Tuning a minibinder against an XRE family regulator

An arginine stood out on the target's helical face, its long, charged side chain set between isoleucines and small alanines. The target was an XRE family transcriptional regulator from Paenibacillaceae, possibly just one domain, and the binder had 65 residues. All structures and effects on binding here were predictions, plausible guesses at best, and none was measured.

Target: MVSEMSYDSIQEIEIIRKRAAMVVALIELRESKGWTQAELARRAGMKQSAIARFESDTTAPRIDTIIRVAMALGVDLTLMPSDPSRNEQAAAAMV

Starting binder: SKRIRKQLALFIEELGYSKRFAKQIASAIRSPKLQRDLFKYLHERSGLDEETFSKKMNAYLKKAQ

Co-folded model of the target and the binder:
Amino acid sequence: MVSEMSYDSIQEIEIIRKRAAMVVALIELRESKGWTQAELARRAGMKQSAIARFESDTTAPRIDTIIRVAMALGVDLTLMPSDPSRNEQAAAAMV
Amino acid sequence: SKRIRKQLALFIEELGYSKRFAKQIASAIRSPKLQRDLFKYLHERSGLDEETFSKKMNAYLKKAQ
């Protein structure tokens, strides 16, 4: 139950989780292709140190970096509407 | 600190998350407030009762001292 969490903390944890999932998925995609960080860097037009930093756990990557990495890996980032039923906007009850 | 974040990552992994994901999560937790909120979040998703969760959590936090 999250009733004791602040709204800001719930949102921040979800941001951290979603970002981690995205970075991990891109790392795993690189590995599935058998590419080193150096190979990905070459394909993305980036320095290897930038790929190493992107894949490390030190800082949140810029959106431009995520896009460059995704493009080099042959995938697109897309936006999907949130599922309103999972959000449960107190929809069953009047507020 | 790095020591606390390392133990936090190991705890997240103990709860069934992959090592790489656990490290990404743990590295983002830079304040005691975020740490407490993460534990509440993980507890809810773990299926463990509060006593069992706290015991596991404290075992890892003690190693960070």

That arginine was target R17. The binder's second and third helices lay against this face, and the second also reached the target's S56 to A60 loop. Each candidate changed the binder and was compared with the baseline, the best design up to then.

1. S18→A/F21→L/H43→Y. F21, in helix 2, rested on target R17, A20, A21 and V24, while loop residue S18 and helix 3's H43 made no lasting contact. The combination was expected to help and became the baseline. L21 touched only target A20 and A21, and the other two stayed uninvolved. Leucine may suit that shallow alanine patch, but the credit could not be divided.

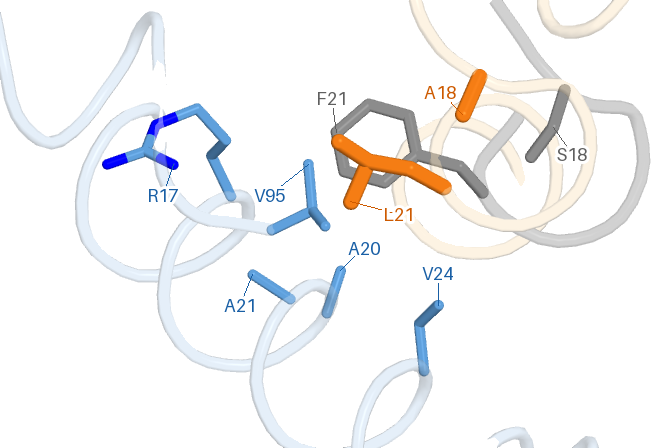
F21→L and S18→A near target R17, A20, A21 and V24, with old side chains gray, new ones orange and target residues blue. Only one of the repeated predictions is pictured each time, with dashes for its possible hydrogen bonds; the text counts only contacts that most of the models share.

2. R20→A/R30→M/L38→A. R20, in helix 2, lay across target V24 and I27 and formed a salt bridge with E31. Loop residue R30 touched target T58, and helix 3's L38 touched I13. This was predicted to be strongly deleterious. No reliable binding arrangement emerged, perhaps because the alanines removed both a charge pair and hydrophobic contact.

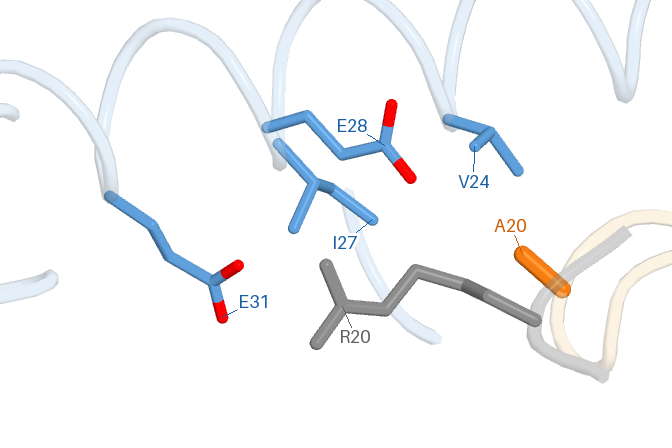
R20→A, overlaid on the earlier pose, beside target V24, I27 and E31.

3. K33→E/Y41→K. In helix 3, K33 hydrogen-bonded to target S9, while Y41 leaned on I13 and E14 and hydrogen-bonded to E14 and R17. The pair was expected to hurt badly, and the binder could not be placed with confidence. Lysine lacks tyrosine's ring and might repel target R17, while E33 might repel target E12.

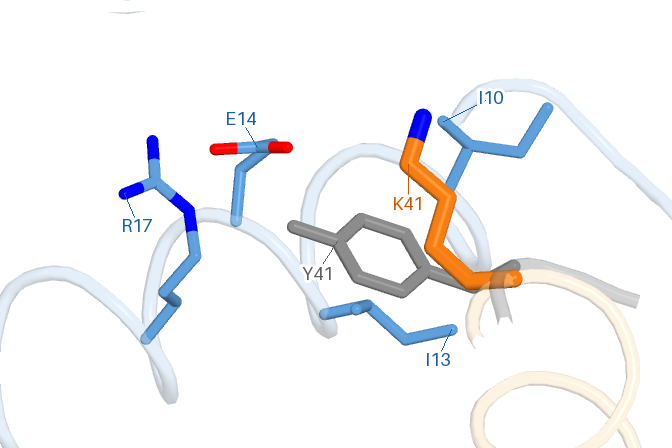
Y41→K beside target I13, E14 and R17.

4. R20→V/K33→Q/R45→N. R20 and helix 3's R45 formed salt bridges with target E31 and E14, respectively, and K33 bonded to target S9. The prediction was strongly deleterious. V20 reached only target V24, and Q33 and N45 lost touch. Shorter, uncharged side chains probably could not replace those long polar links.

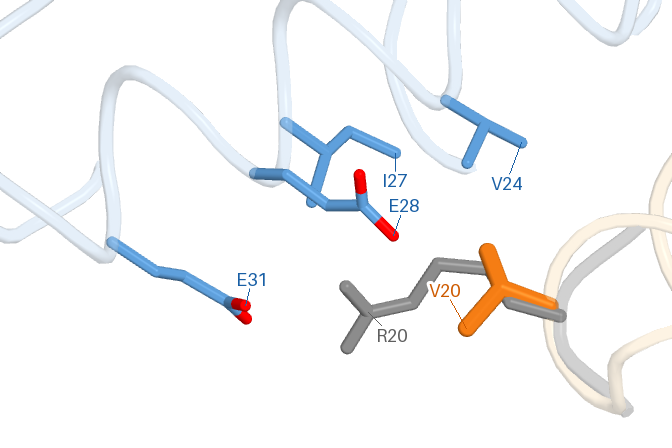
R20→V beside target V24, I27 and E31.

5. K33→M/D37→E/R45→M. K33 and D37 hydrogen-bonded to target S9, helix 3's D37 also rested on S9 and I13, and R45 paired with target E14. Together these were expected to hurt a great deal. The binder moved, neither methionine held the target, and E37 still touched S9 and I13 without the hydrogen bond. Losing polar anchors likely unsettled helix 3.

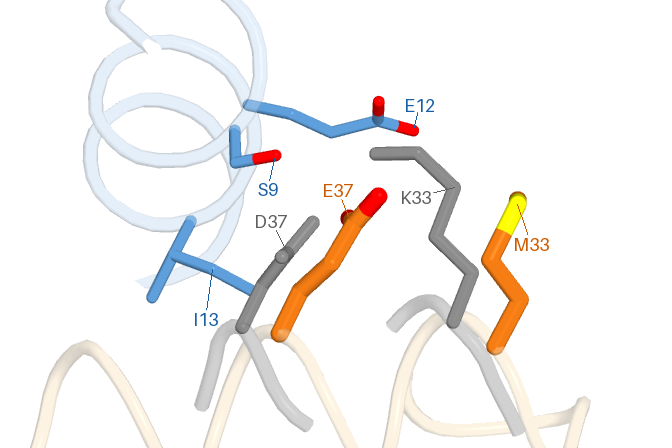
D37→E and K33→M near target S9, E12 and I13.

6. S27→G. This helix 2 serine only grazed target D57 and T58. Removing its side chain was predicted to be beneficial, giving a new baseline. G27 just brushed target D57, so contacts did not explain the gain. Glycine usually destabilizes helices, but here it may have left room for the target's loop.

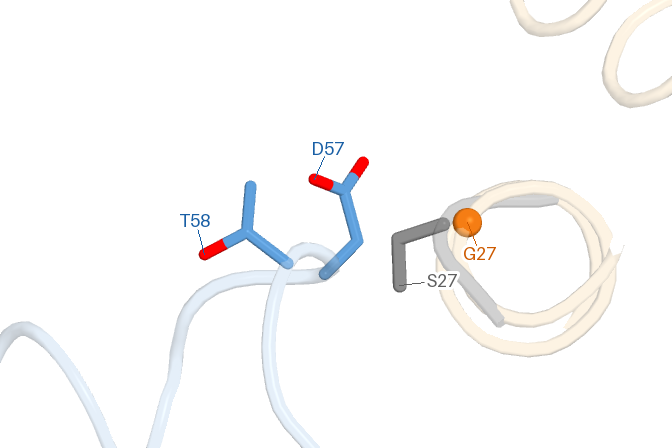
S27→G beside target D57 and T58.

7. D37→Y/Y43→F. D37 bonded to target S9 and lay against S9 and I13, whereas Y43 had no regular partner. These changes were expected to hurt severely. No dependable complex was modelled. Crowding by a large ring at 37 seemed the likelier cause, though it was not tested alone.

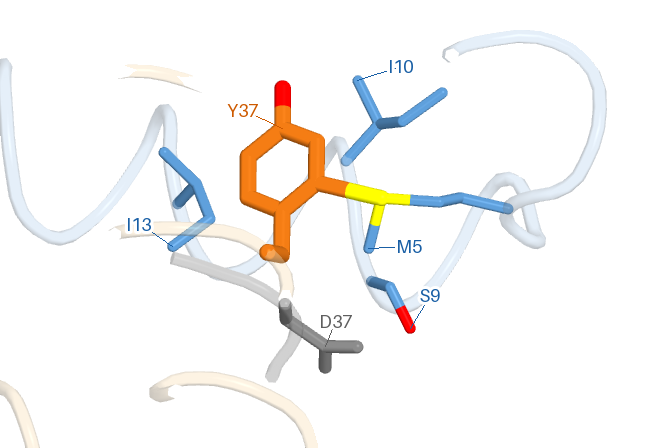
D37→Y near target M5, S9, I10 and I13.

8. I29→R. I29, in the loop after helix 2, lightly touched target I13 and I16. This single change was predicted to be strongly deleterious. The binder had no convincing placement, possibly because a charge was unwelcome beside those isoleucines, or because I29 supported the binder's own fold.

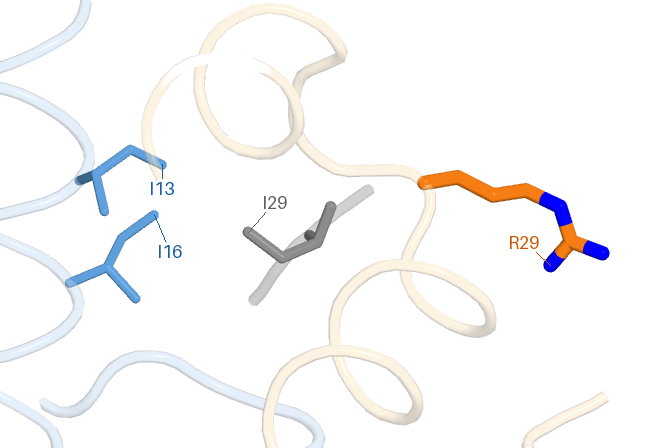
I29→R, overlaid on the earlier pose, near target I13 and I16.

9. R20→K/I25→Y. R20 contacted target V24, I27 and E31, and helix 2's I25 rested on target R17. Both together were expected to hurt greatly. K20 kept the hydrophobic contacts but lost the salt bridge, and Y25 met target I13 and I16. The binder repositioned, gaining contacts near the target's N-terminus while Q24 and R30 lost bonds to the backbone of target E55 and T58. Tyrosine's bulk may have pushed it aside.

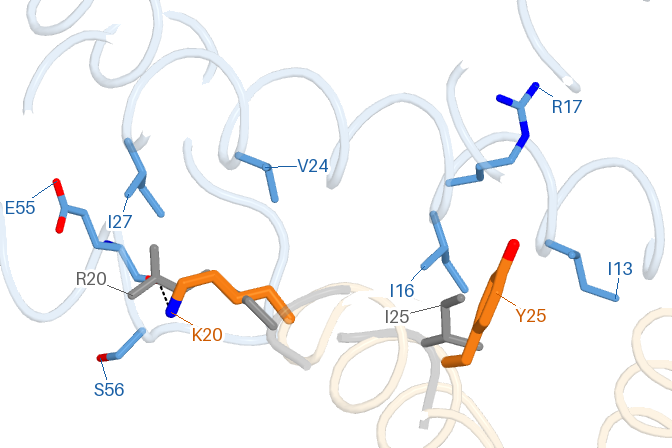
R20→K and I25→Y, with the old binder overlaid on the new pose, near target I13, I16, R17, V24 and I27.

10. I12→M/A28→Q. I12, in helix 1, did not engage the target, and A28, in helix 2, touched target I16. The pair was expected to help and was carried forward. M12 stayed uninvolved, while Q28 kept the I16 contact and hydrogen-bonded to the backbone of target D57 and T59. Binder I25 also regained target I16. Glutamine's reach to the loop was the likely benefit, although M12 could have contributed.

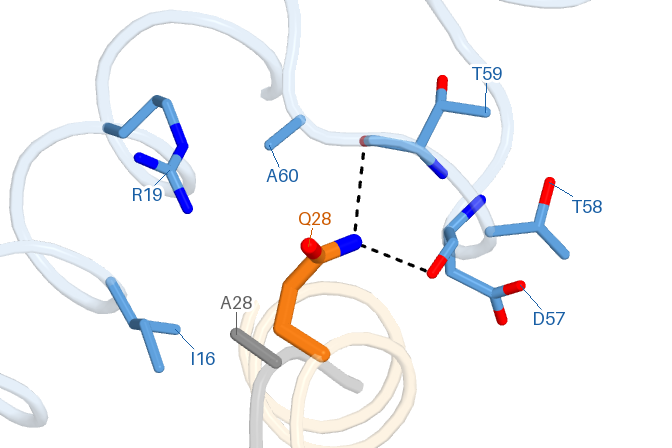
A28→Q beside target I16, D57 and T59.

11. L38→W. L38 sat against target I13. Tryptophan there was predicted to be deleterious. It reached target I13 and R17, and new contacts appeared elsewhere, including a salt bridge from binder K23 to target D57. However, L21, I25 and D37 lost hold of target A21, I16 and I13, respectively, suggesting that the ring disturbed the close fit.

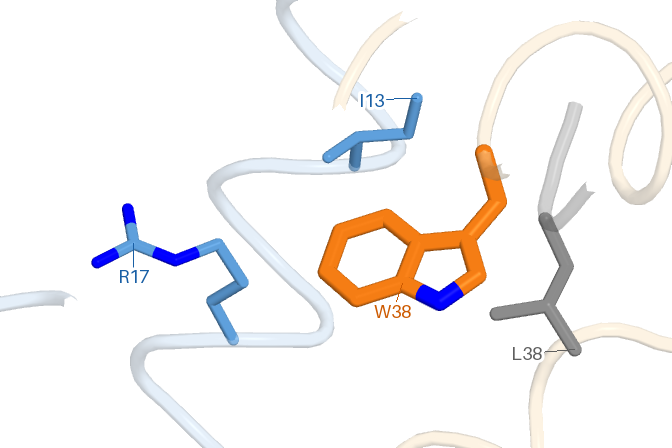
L38→W beside target I13 and R17.

12. Q24→T/L34→R. Helix 2's Q24 touched target V24 and D57 and bonded to the backbone of E55 and S56, while helix 3's L34 touched target E12. This candidate was expected to hurt. R34 spread over target E12, I13 and I16 without a salt bridge, and T24 touched only target A20. Threonine was probably too short to reach the backbone.

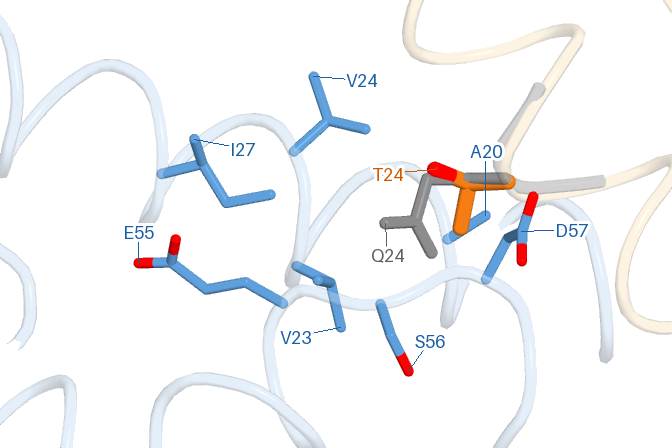
Q24→T near target A20, V24, E55, S56 and D57.

13. R20→D/L21→F. R20 spanned target V24, I27 and E31, and L21 covered target A20 and A21. The outcome was predicted to be strongly deleterious. F21 added target R17 and M94, and Q28 gained a bond to target R19, but D20 merely skimmed target V24. A short acid was likely a poor match for target E31.

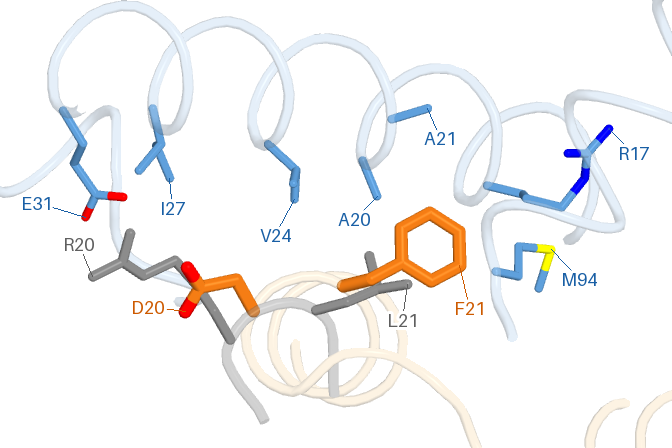
L21→F and R20→D near target R17, A20, A21, V24, E31 and M94.

14. L21→F/Q24→Y/Q28→N. L21 covered the target alanines, while Q24 bonded to the backbone of target E55 and S56, and Q28 to that of D57 and T59. The set was expected to hurt heavily. F21 added target R17, and both Y24 and N28 bonded to target R19, but of the backbone bonds only the one to D57 survived. The new contacts apparently could not compensate.

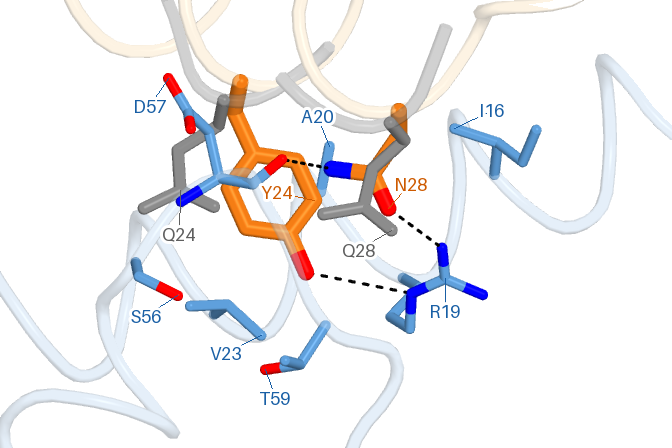
Q24→Y and Q28→N near target I16, R19, S56, D57 and T59.

15. Q24→H. Q24 touched target V24 and D57 and bonded to the E55 and S56 backbone. Histidine was predicted to be about neutral, so glutamine stayed. H24 kept all but the S56 bond, though binder I25 lost target I16. A similarly sized hydrogen-bond donor seemed to suffice.

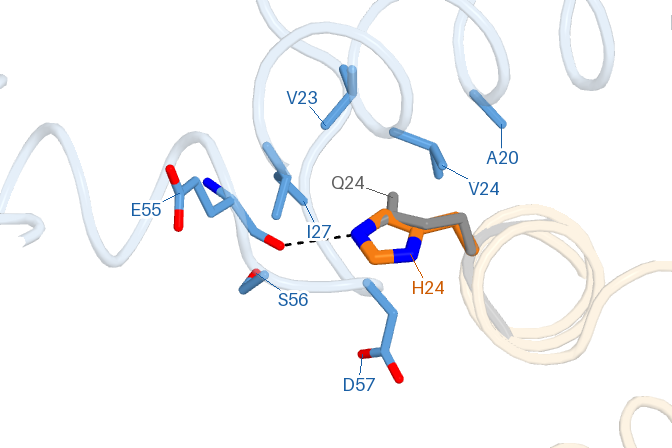
Q24→H near target V24, E55, S56 and D57.

16. L21→M/I29→F/R30→I. L21 covered target A20 and A21, I29 grazed target I13 and I16, and R30 grazed target T58. The prediction came out strongly deleterious. M21 added target V24, F29 pressed on both isoleucines, and I30 lost contact. Despite new contacts with target M5 and M94, I25 lost target I16, and D37 and L38 lost target I13, so the ring may have displaced its neighbors.

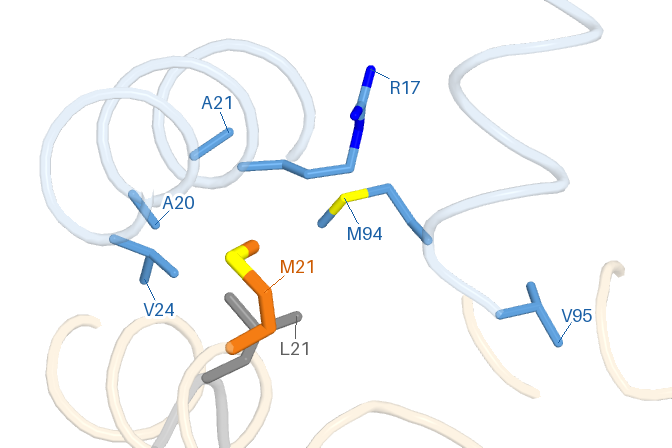
L21→M near target A20, A21 and V24.

17. G27→S/Q28→A. G27 brushed target D57, while Q28 touched target I16 and bonded to the loop backbone. Restoring the starting residues was expected to hurt. S27 grazed target D57 and T58, A28 kept only target I16, and binder Q24 lost target D57. This fitted a role for both positions at the loop, without separating them.

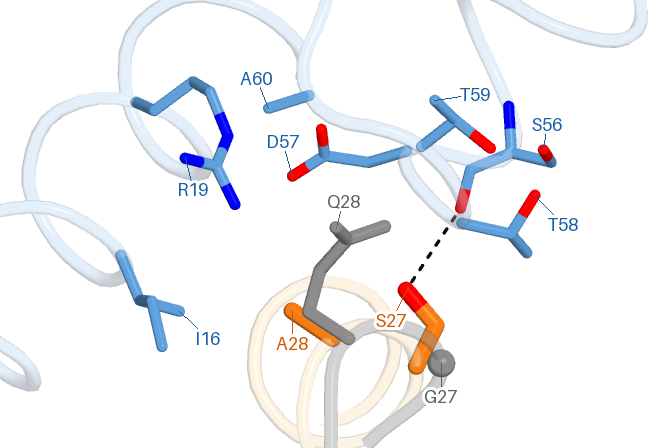
Q28→A and G27→S near target I16, D57, T58 and T59.

Candidate 10 was the overall best, combining I12→M/S18→A/F21→L/S27→G/A28→Q/H43→Y. It was predicted to be far better than the start, with a confidently modelled interface.

Final binder: SKRIRKQLALFMEELGYAKRLAKQIAGQIRSPKLQRDLFKYLYERSGLDEETFSKKMNAYLKKAQ

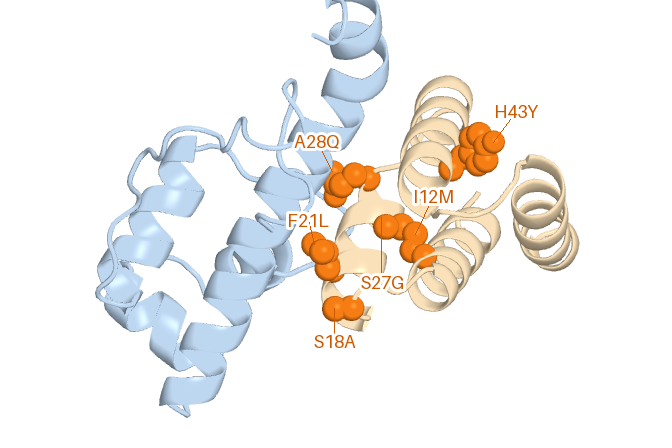
The final complex, with the target pale blue, the binder pale orange and side chains differing from the start as orange spheres.

The predictions favored a snug hydrophobic center, with binder L21 on target A20 and A21, I25 on I16 and R17, and L38 on I13. Around it they favored arginines at binder 20 and 45 for target E31 and E14, tyrosine at 41 for E14 and R17, and a compact aspartate at 37 beside I13. At the target's loop they favored glycine at binder 27 and side chains able to bond to backbone: glutamine or histidine at 24, and glutamine at 28.

They disfavored arginine at binder 29 and tryptophan at 38, each tested alone. On less direct evidence from combined changes, they also argued against rings at 25, 29 and 37, shortening either glutamine, and giving up the salt bridges.